Client: The target is lytic murein transglycosylase from Kineosporia: MSELQAQAGKAETALEEARRTLRRLDRKAQQAKAADEARRELARVQRVADAKRRNATSKVVTALGIPADFEKAYRAAGSRCVGLRWTLLAAVGQVESGHGRNVGPSSAGAKGPMQFMAPTFAAYGVDGDGDGVIDVWDPEDAIFSAARYLCASGLDDAKQDSAARDRDALFAYNRADWYVDLVLSAEQAILSKMG

The starting nanobody, numbered sequentially along its chain, is: DVQLVESGGGLVQAGGSLRLSCAASGFTISDGIMYWGRQAPGKGREWVSGILVENNIIAYASSVKGRFTISRDNAKNTLYLQMNNLKPEDTALYYCARALPSSKGFLYWGQGTQVTVSS

Predicted complex (target, then binder):
């Protein structure tokens, strides 16, 4: 059993304990403060347990060399606007974290598989898996949030030249021409494997 | 103690070729992104080529595409830049640099090696 599987099991036990605590406090009804604390702790423990389960299940890779859960999320998020495609999101994920292999924080404070700065994630975060929690470390949340950010950064402009749209949106993500060109090269590598 | 040491620069006639080397120590180049950049006299730093080493994903600046080739030897922990059909505008101090996959910048860069292309 992998180290990640063992960590996921430990987090599940902590979640069960938090649920029992919350039920006891709710039964008392007049201790609203304690119930709120228990709910916040349950949410925190849920986020940790979910992240560890996702890490434990992400070892399966597709024929494209992308972890299966990441590719599924890229494909689900990839139609948000006219200029976006799942292969561009996947190229960003490859360059930023190796599809979750190194999730930070970076020396500049960027976090998670899509390497968001905290203010940017606060503005653009999306609950990508529908669990009621928006978590920069969660691959689905991070990927859907990256899709939203890229679309808001120029990819949704149907009137602009498609190459210019790509460059503008990627430059907003990281203001460096080398980054833009490396991401586009990564997308071409994905496309060539598909073809 | 991280070091990046460039070599292979020199004086060459237009149309000639040079091969630059960047020997890395203190980290393993295959774990991330490696670059060649350059700085011409009186100009800012310009990127030349980058590689996501483990995946062999490569990009070139438009000014060098088709003429320059980035490569590496992971066993020697060394990055290369083969420069063909050199032009006077390629004259610059050439640097290699390192980023981590999760990083939004450079972690390390070398002192550089001078390339001078005479017309």
């Amino acid at each position: 059993m992998s180290e990640l599987q063992a960590q996921a099991g430990k987090a599940e036990t902590a979640l069960e304990e938090a649920r029992r605590t919350l039920r006891r406090l709710d039964r008392k009804a007049q201790q609203a403060k304690a119930a709120d604390e228990a709910r916040r702790e349950l949410a925190r423990v849920q986020r940790v347990a979910d992240a560890k389960r996702r890490n434990a299940t992400s070892k399966v890779v597709t024929a494209l060399g992308i972890p299966a859960d990441f590719e599924k999320a890229y494909r689900a998020a990839g139609s948000r606007c006219v200029g976006l495609r799942w292969t561009l999101l996947a190229a960003v994920g490859q360059v930023e974290s190796g599809h979750g292999r190194n999730v930070g924080p970076s020396s500049a404070g960027a976090k998670g598989p899509m390497q968001f700065m905290a203010p940017t994630f606060a503005a653009y975060g999306v609950d990508g898996d529908g669990d009621g929690v928006i978590d920069v470390w969660d691959p689905e949340d991070a990927i859907f949030s990256a899709a939203r950010y890229l679309c808001a950064s120029g990819l949704d402009d149907a009137k602009q030249d498609s190459a210019a749209r790509d460059r503008d949106a990627l430059f907003a993500y990281n203001r460096a021409d080398w980054y833009v060109d490396l991401v586009l090269s990564a997308e071409q590598a994905i496309l060539s494997k598909m073809g | 103690d991280v070091q990046l040491v460039e070599s292979g620069g020199g004086l060459v006639q237009a149309g000639g070729s040079l091969r630059l080397s960047c020997a890395a120590s203190g980290f393993t180049i295959s774990d991330g992104i490696m670059y060649w950049g350059r700085q011409a006299p009186g100009k800012g730093r310009e990127w030349v080529s980058g590689i996501l080493v483990e995946n062999n994903i490569i990009a070139y600046a438009s000014s060098v595409k088709g003429r320059f080739t980035i490569s590496r030897d992971n066993a020697k922990n060394t990055l290369y830049l083969q420069m063909n059909n050199l032009k006077p505008e390629d004259t610059a101090l050439y640097y290699c640099a390192r980023a981590l996959p999760s990083s939004k910048g450079f972690l390390y860069w070398g002192q550089g090696t001078q390339v001078t292309v005479s017309s």

Consultant: Every structure and binding outcome here comes from prediction rather than measurement.

Client: Judge the A59L variant: does binding to the target drop?

Consultant: Yes, predicted binding drops. The binder's Ala59, in CDR2, rests against Asp181 and Leu182 on a target helix. With leucine there, no reliable complex emerges, which suggests too little room for a larger side chain. The starting design remains our template, the best so far.

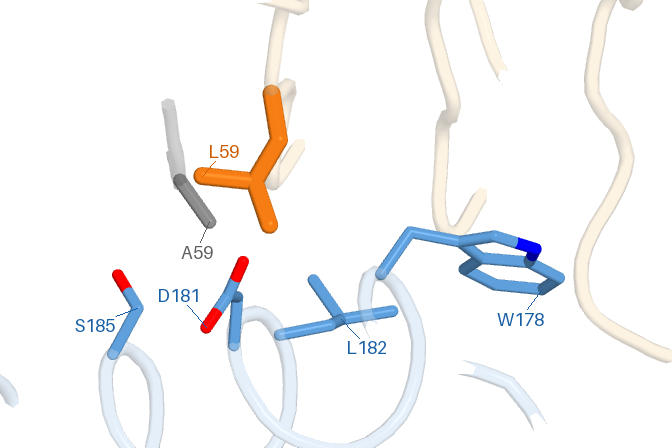
A59L with target Trp178, Asp181, Leu182 and Ser185; the old side chain is gray, the new one orange and the target's residues blue. The close-ups each come from a single predicted structure, whose polar contacts are dashed; the description keeps to bonds found in a majority of the models.

Client: What is the net effect of S102D on binding?

Consultant: A predicted net loss. Ser102 in the binder's CDR3 lies against target Gln115, whereas the aspartate variant cannot be placed with confidence. The added charge or bulk may fit poorly beside that target loop. The template keeps serine.

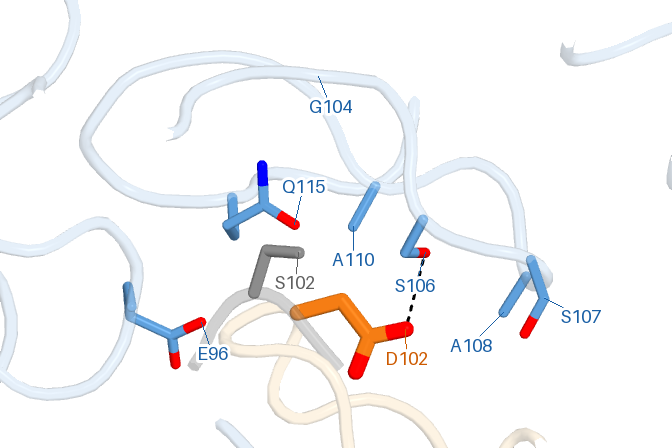
S102D with target residues including Glu96, Ser106, Ser107 and Gln115.

Client: How would you describe the impact of Y35R?

Consultant: Positive, the prediction says. Tyr35 in the binder's CDR1 has no consistent contact with the target, while arginine reaches target Trp178. Its long chain and flat, positively charged tip suit an aromatic ring, which may explain the gain. Y35R joins the template.

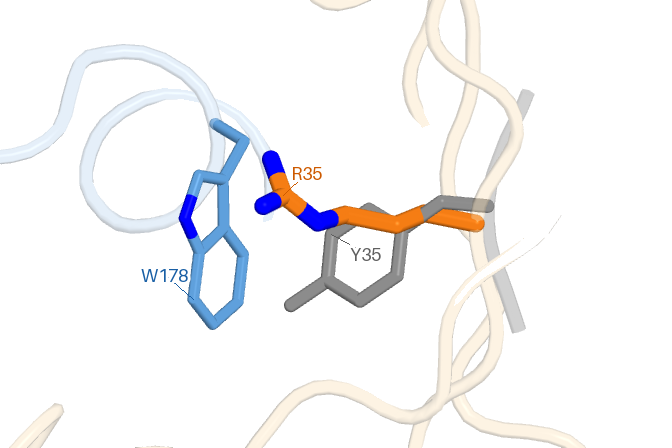
Y35R with target Trp178.

Client: Does binding drop with I57L?

Consultant: Yes, it is predicted to drop sharply. The binder's Ile57, in CDR2, sits on the target helix at Ser185 and Ala186, and leucine leaves no convincing bound arrangement. The two side chains are equal in size but branch at different points, so shape probably matters here. Isoleucine stays.

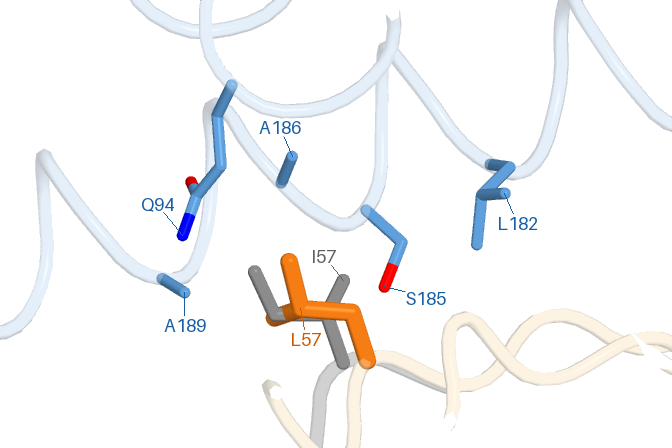
I57L with target Gln94, Leu182, Ser185, Ala186 and Ala189.

Client: And the net effect of I57F, at the same position?

Consultant: A large loss in predicted binding. Isoleucine's fit against target Ser185 and Ala186 again gives way to an uncertain placement. An aromatic ring is hydrophobic too, but apparently cannot match this patch of helix. The template is unchanged.

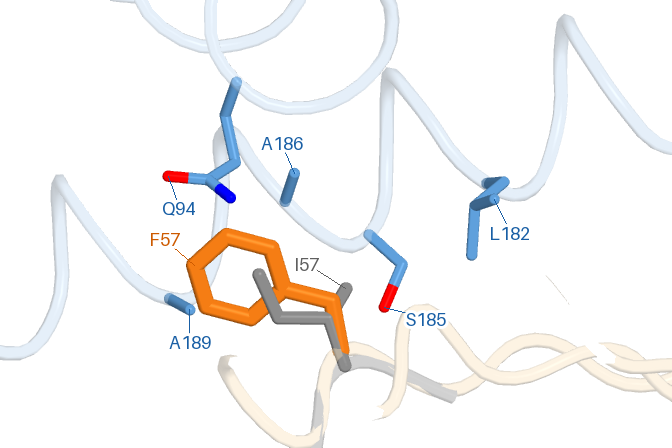
I57F with target Gln94, Leu182, Ser185, Ala186 and Ala189.

Client: What impact does F106Y have?

Consultant: Negligible, as modelled. This binder CDR3 position hydrogen-bonds to target Ser107 through the backbone with either residue. Tyrosine also leans on Ser107, and binder Lys104 gains a hydrogen bond to the backbone of target Tyr173, but those additions bring no clear benefit. The template keeps phenylalanine.

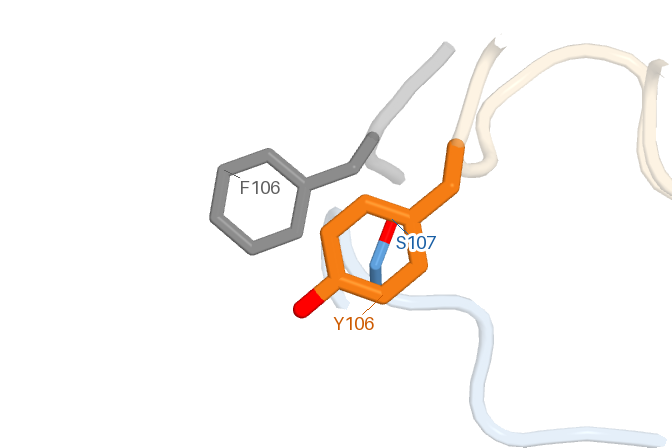
F106Y with target Ser107.

Client: Judge I58L together with A99Y: does binding drop?

Consultant: Yes, computed binding falls steeply. In the template, binder Ile58 in CDR2 makes a backbone hydrogen bond to target Ser185, and binder Ala99 in CDR3 nestles against target Trp178. The variant has no dependable bound structure. Tyrosine could crowd the tryptophan, but this round cannot separate the two changes. Neither is kept.

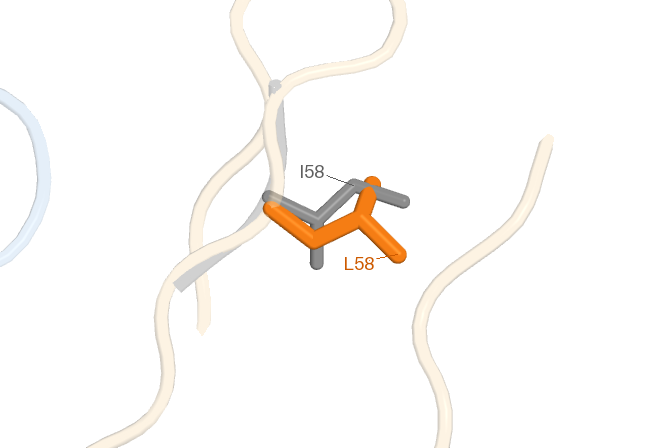
I58L, with no target residue close enough to be drawn.

Client: What is the net effect of giving the template R35Q and S103T?

Consultant: A net loss is predicted. Binder Gln35 still touches target Trp178, as arginine does. In CDR3, Thr103 retains serine's hydrogen bond to target Asn174 and adds packing against Asn174 and Trp178. Elsewhere, binder Lys104 gains a hydrogen bond to the backbone of target Tyr173, while the binder's framework Trp47 loses contact with target Asp177. Neither change can be blamed alone, and both are set aside.

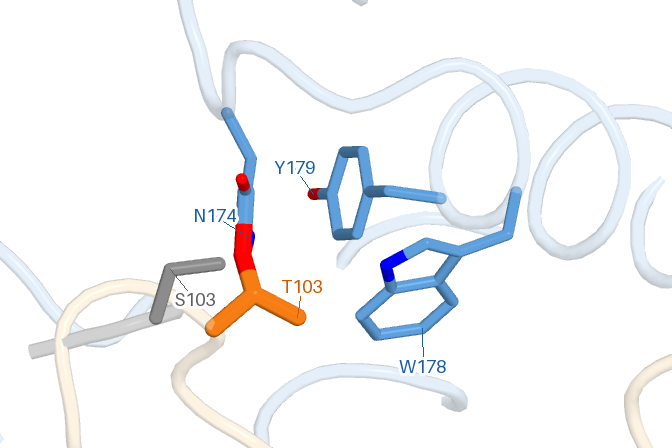
S103T with target Asn174, Trp178 and Tyr179.

Client: How would you describe the impact of L107D?

Consultant: Positive, according to the prediction. Neither leucine nor aspartate at this binder CDR3 position keeps a stable contact with the target, so the contacts do not explain the gain. L107D is carried forward alongside Y35R.

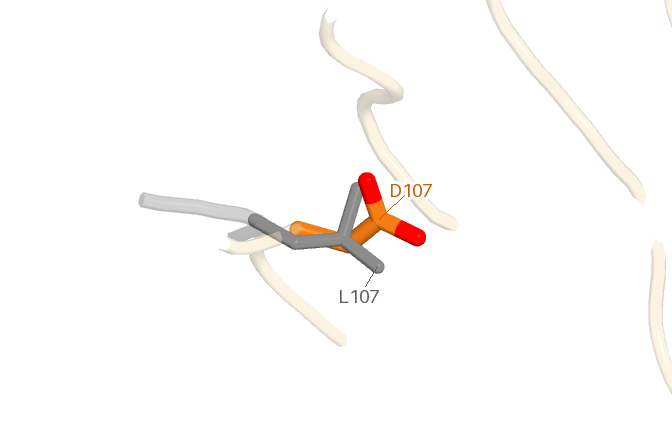
L107D, with no target residue close enough to be drawn.

Client: Does binding drop if R35Y restores the original residue?

Consultant: Yes, predicted binding drops a long way. In this template, both arginine and tyrosine at binder position 35 lie against target Trp178, so simply touching the ring seems insufficient. Attraction between arginine's positive charge and the aromatic face is one plausible difference. Arg35 stays.

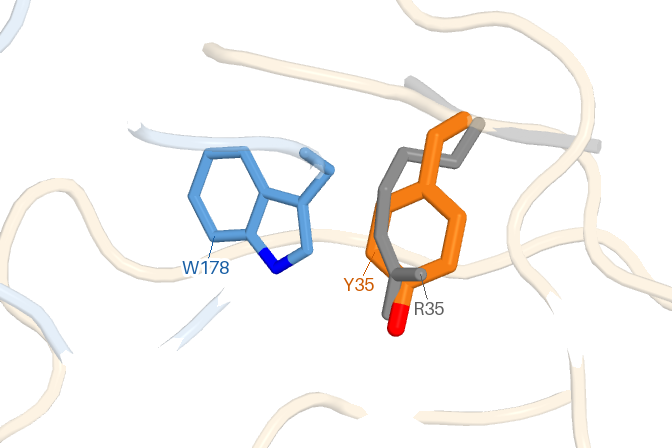
R35Y with target Trp178.

Client: What does I33L do to binding overall?

Consultant: It gives a net loss in modelled binding. Ile33 in the binder's CDR1 touches target Trp178 and Leu182, and so does leucine. The unchanged partners offer no explanation, although isoleucine's branching may fit this hydrophobic surface more snugly. The template keeps Ile33.

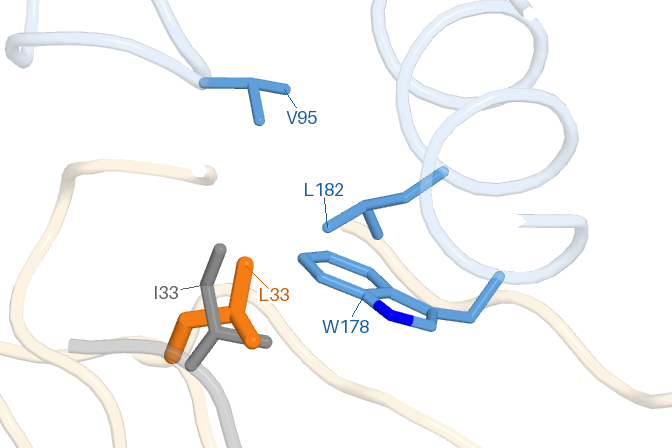
I33L with target Val95, Trp178 and Leu182.

Client: How would you rate the impact of S102G with S103D?

Consultant: The expected impact is positive. In the template's CDR3, Ser102 only grazes target Glu96 and Asn174, and Ser103 has a backbone hydrogen bond to Asn174. After the changes, binder Gly102 makes a backbone hydrogen bond to target Ser106. Binder Asp103 hydrogen-bonds to target Ser106 and Ser107 and to the backbone of Ser107 and Ala108, while also resting against Ser107.

A carboxylate is well suited to accepting bonds from hydroxyls and backbone amides, and glycine's flexibility may help position it. The credit belongs to the pair, and both enter the template.

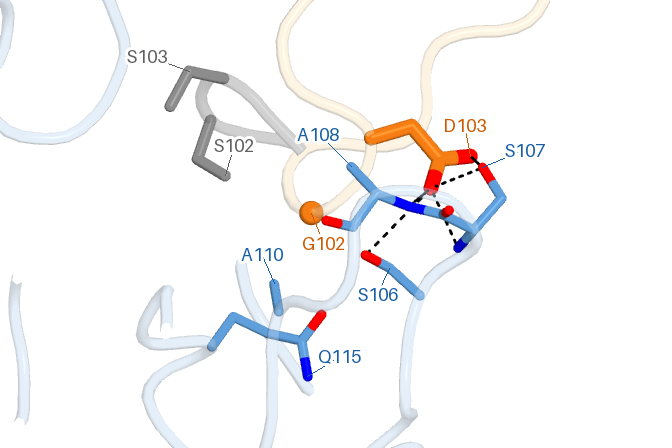
S102G and S103D, with the old binder laid onto the new pose, beside target Ser106, Ser107, Ala108, Ala110 and Gln115.

Client: Judge the variant with I58N and A59T: does binding drop?

Consultant: Yes, the predicted drop is large. In the binder's CDR2, Ile58 has a backbone hydrogen bond to target Ser185, but Asn58 merely brushes that residue. Thr59 meets target Asp181 and Leu182 as alanine does, while binder Trp47 loses its contact with Asp181. Together the changes may disturb how the binder sits on the helix, though their separate roles are unknown. Neither is adopted.

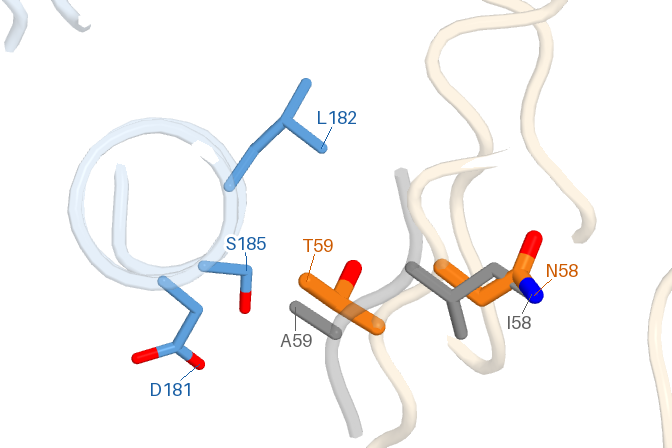
I58N and A59T with target Asp181, Leu182 and Ser185.

Client: What is the net effect of I57F on the current template?

Consultant: A heavy predicted loss, as before. Binder Ile57 lies against target Ser185 and Ala186, and the phenylalanine variant yields no trustworthy complex. The revised CDR3 apparently cannot compensate for a poor fit here, so Ile57 remains.

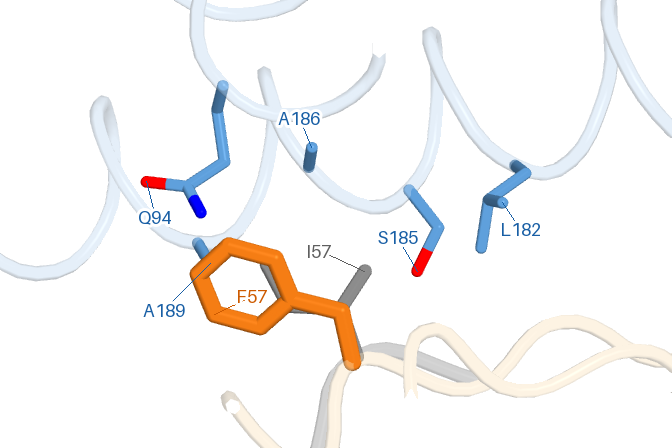
I57F beside target Gln94, Leu182, Ser185, Ala186 and Ala189.

Client: And how would you describe the impact of R35Y on this template?

Consultant: Negative, by prediction, though less severe than in the earlier R35Y round. Tyrosine again preserves the binder's contact with target Trp178, which supports the inference that arginine offers something beyond packing. The template keeps Arg35.

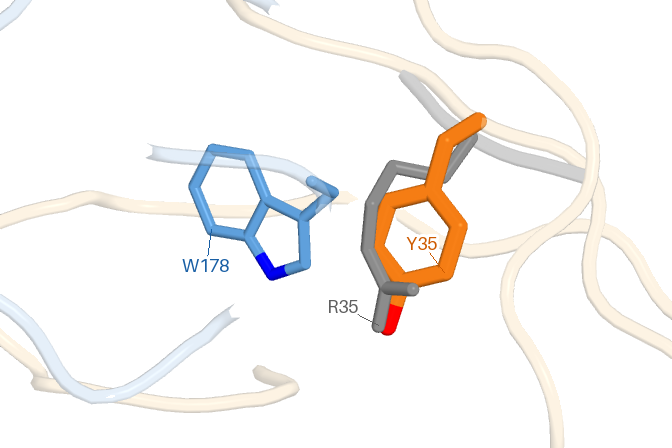
R35Y beside target Trp178.

Client: Which design comes out best overall?

Consultant: The one carrying Y35R, S102G, S103D and L107D. It is predicted to bind far better than the start, with a confidently modelled interface. Its sequence is: DVQLVESGGGLVQAGGSLRLSCAASGFTISDGIMRWGRQAPGKGREWVSGILVENNIIAYASSVKGRFTISRDNAKNTLYLQMNNLKPEDTALYYCARALPGDKGFDYWGQGTQVTVSS

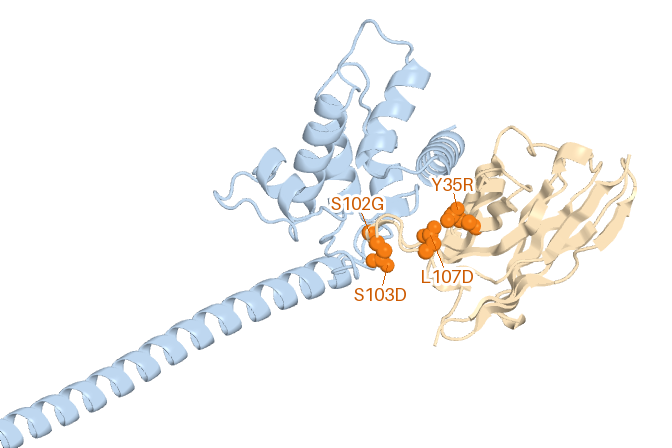
The whole final complex, with the target pale blue, the binder pale orange and the side chains that differ from the start as orange spheres.

Client: So what does this target want from a binder?

Consultant: The predictions favor a close fit along the target helix from Asp177 to Ala186. Binder Ile33, Arg35, Trp47 and Ala99 gather around target Trp178, with isoleucine preferred to leucine at 33 and arginine to tyrosine at 35. Further along, the favored binder has small Ala59 against target Asp181 and Leu182, branched Ile57 against Ser185 and Ala186, and a backbone hydrogen bond from Ile58 to Ser185.

At the target's loops, they favor polar partners, especially the binder's Gly102 and Asp103 pair beside target Ser106 to Ala108. Binder Pro101 and Lys104 hydrogen-bond to target Asn174 and Tyr173, binder Glu54 forms a salt bridge with target Arg101, and binder Leu52 and Asn55 meet the target's helical Gln94, though no round varies those positions.

The predictions argue against leucine or phenylalanine at binder position 57, leucine at 59 and aspartate at 102, and against the pairs I58L with A99Y, I58N with A59T, and R35Q with S103T. Where the binder meets the helix, they favor preserving side-chain shape, since even exchanging isoleucine for leucine costs predicted binding.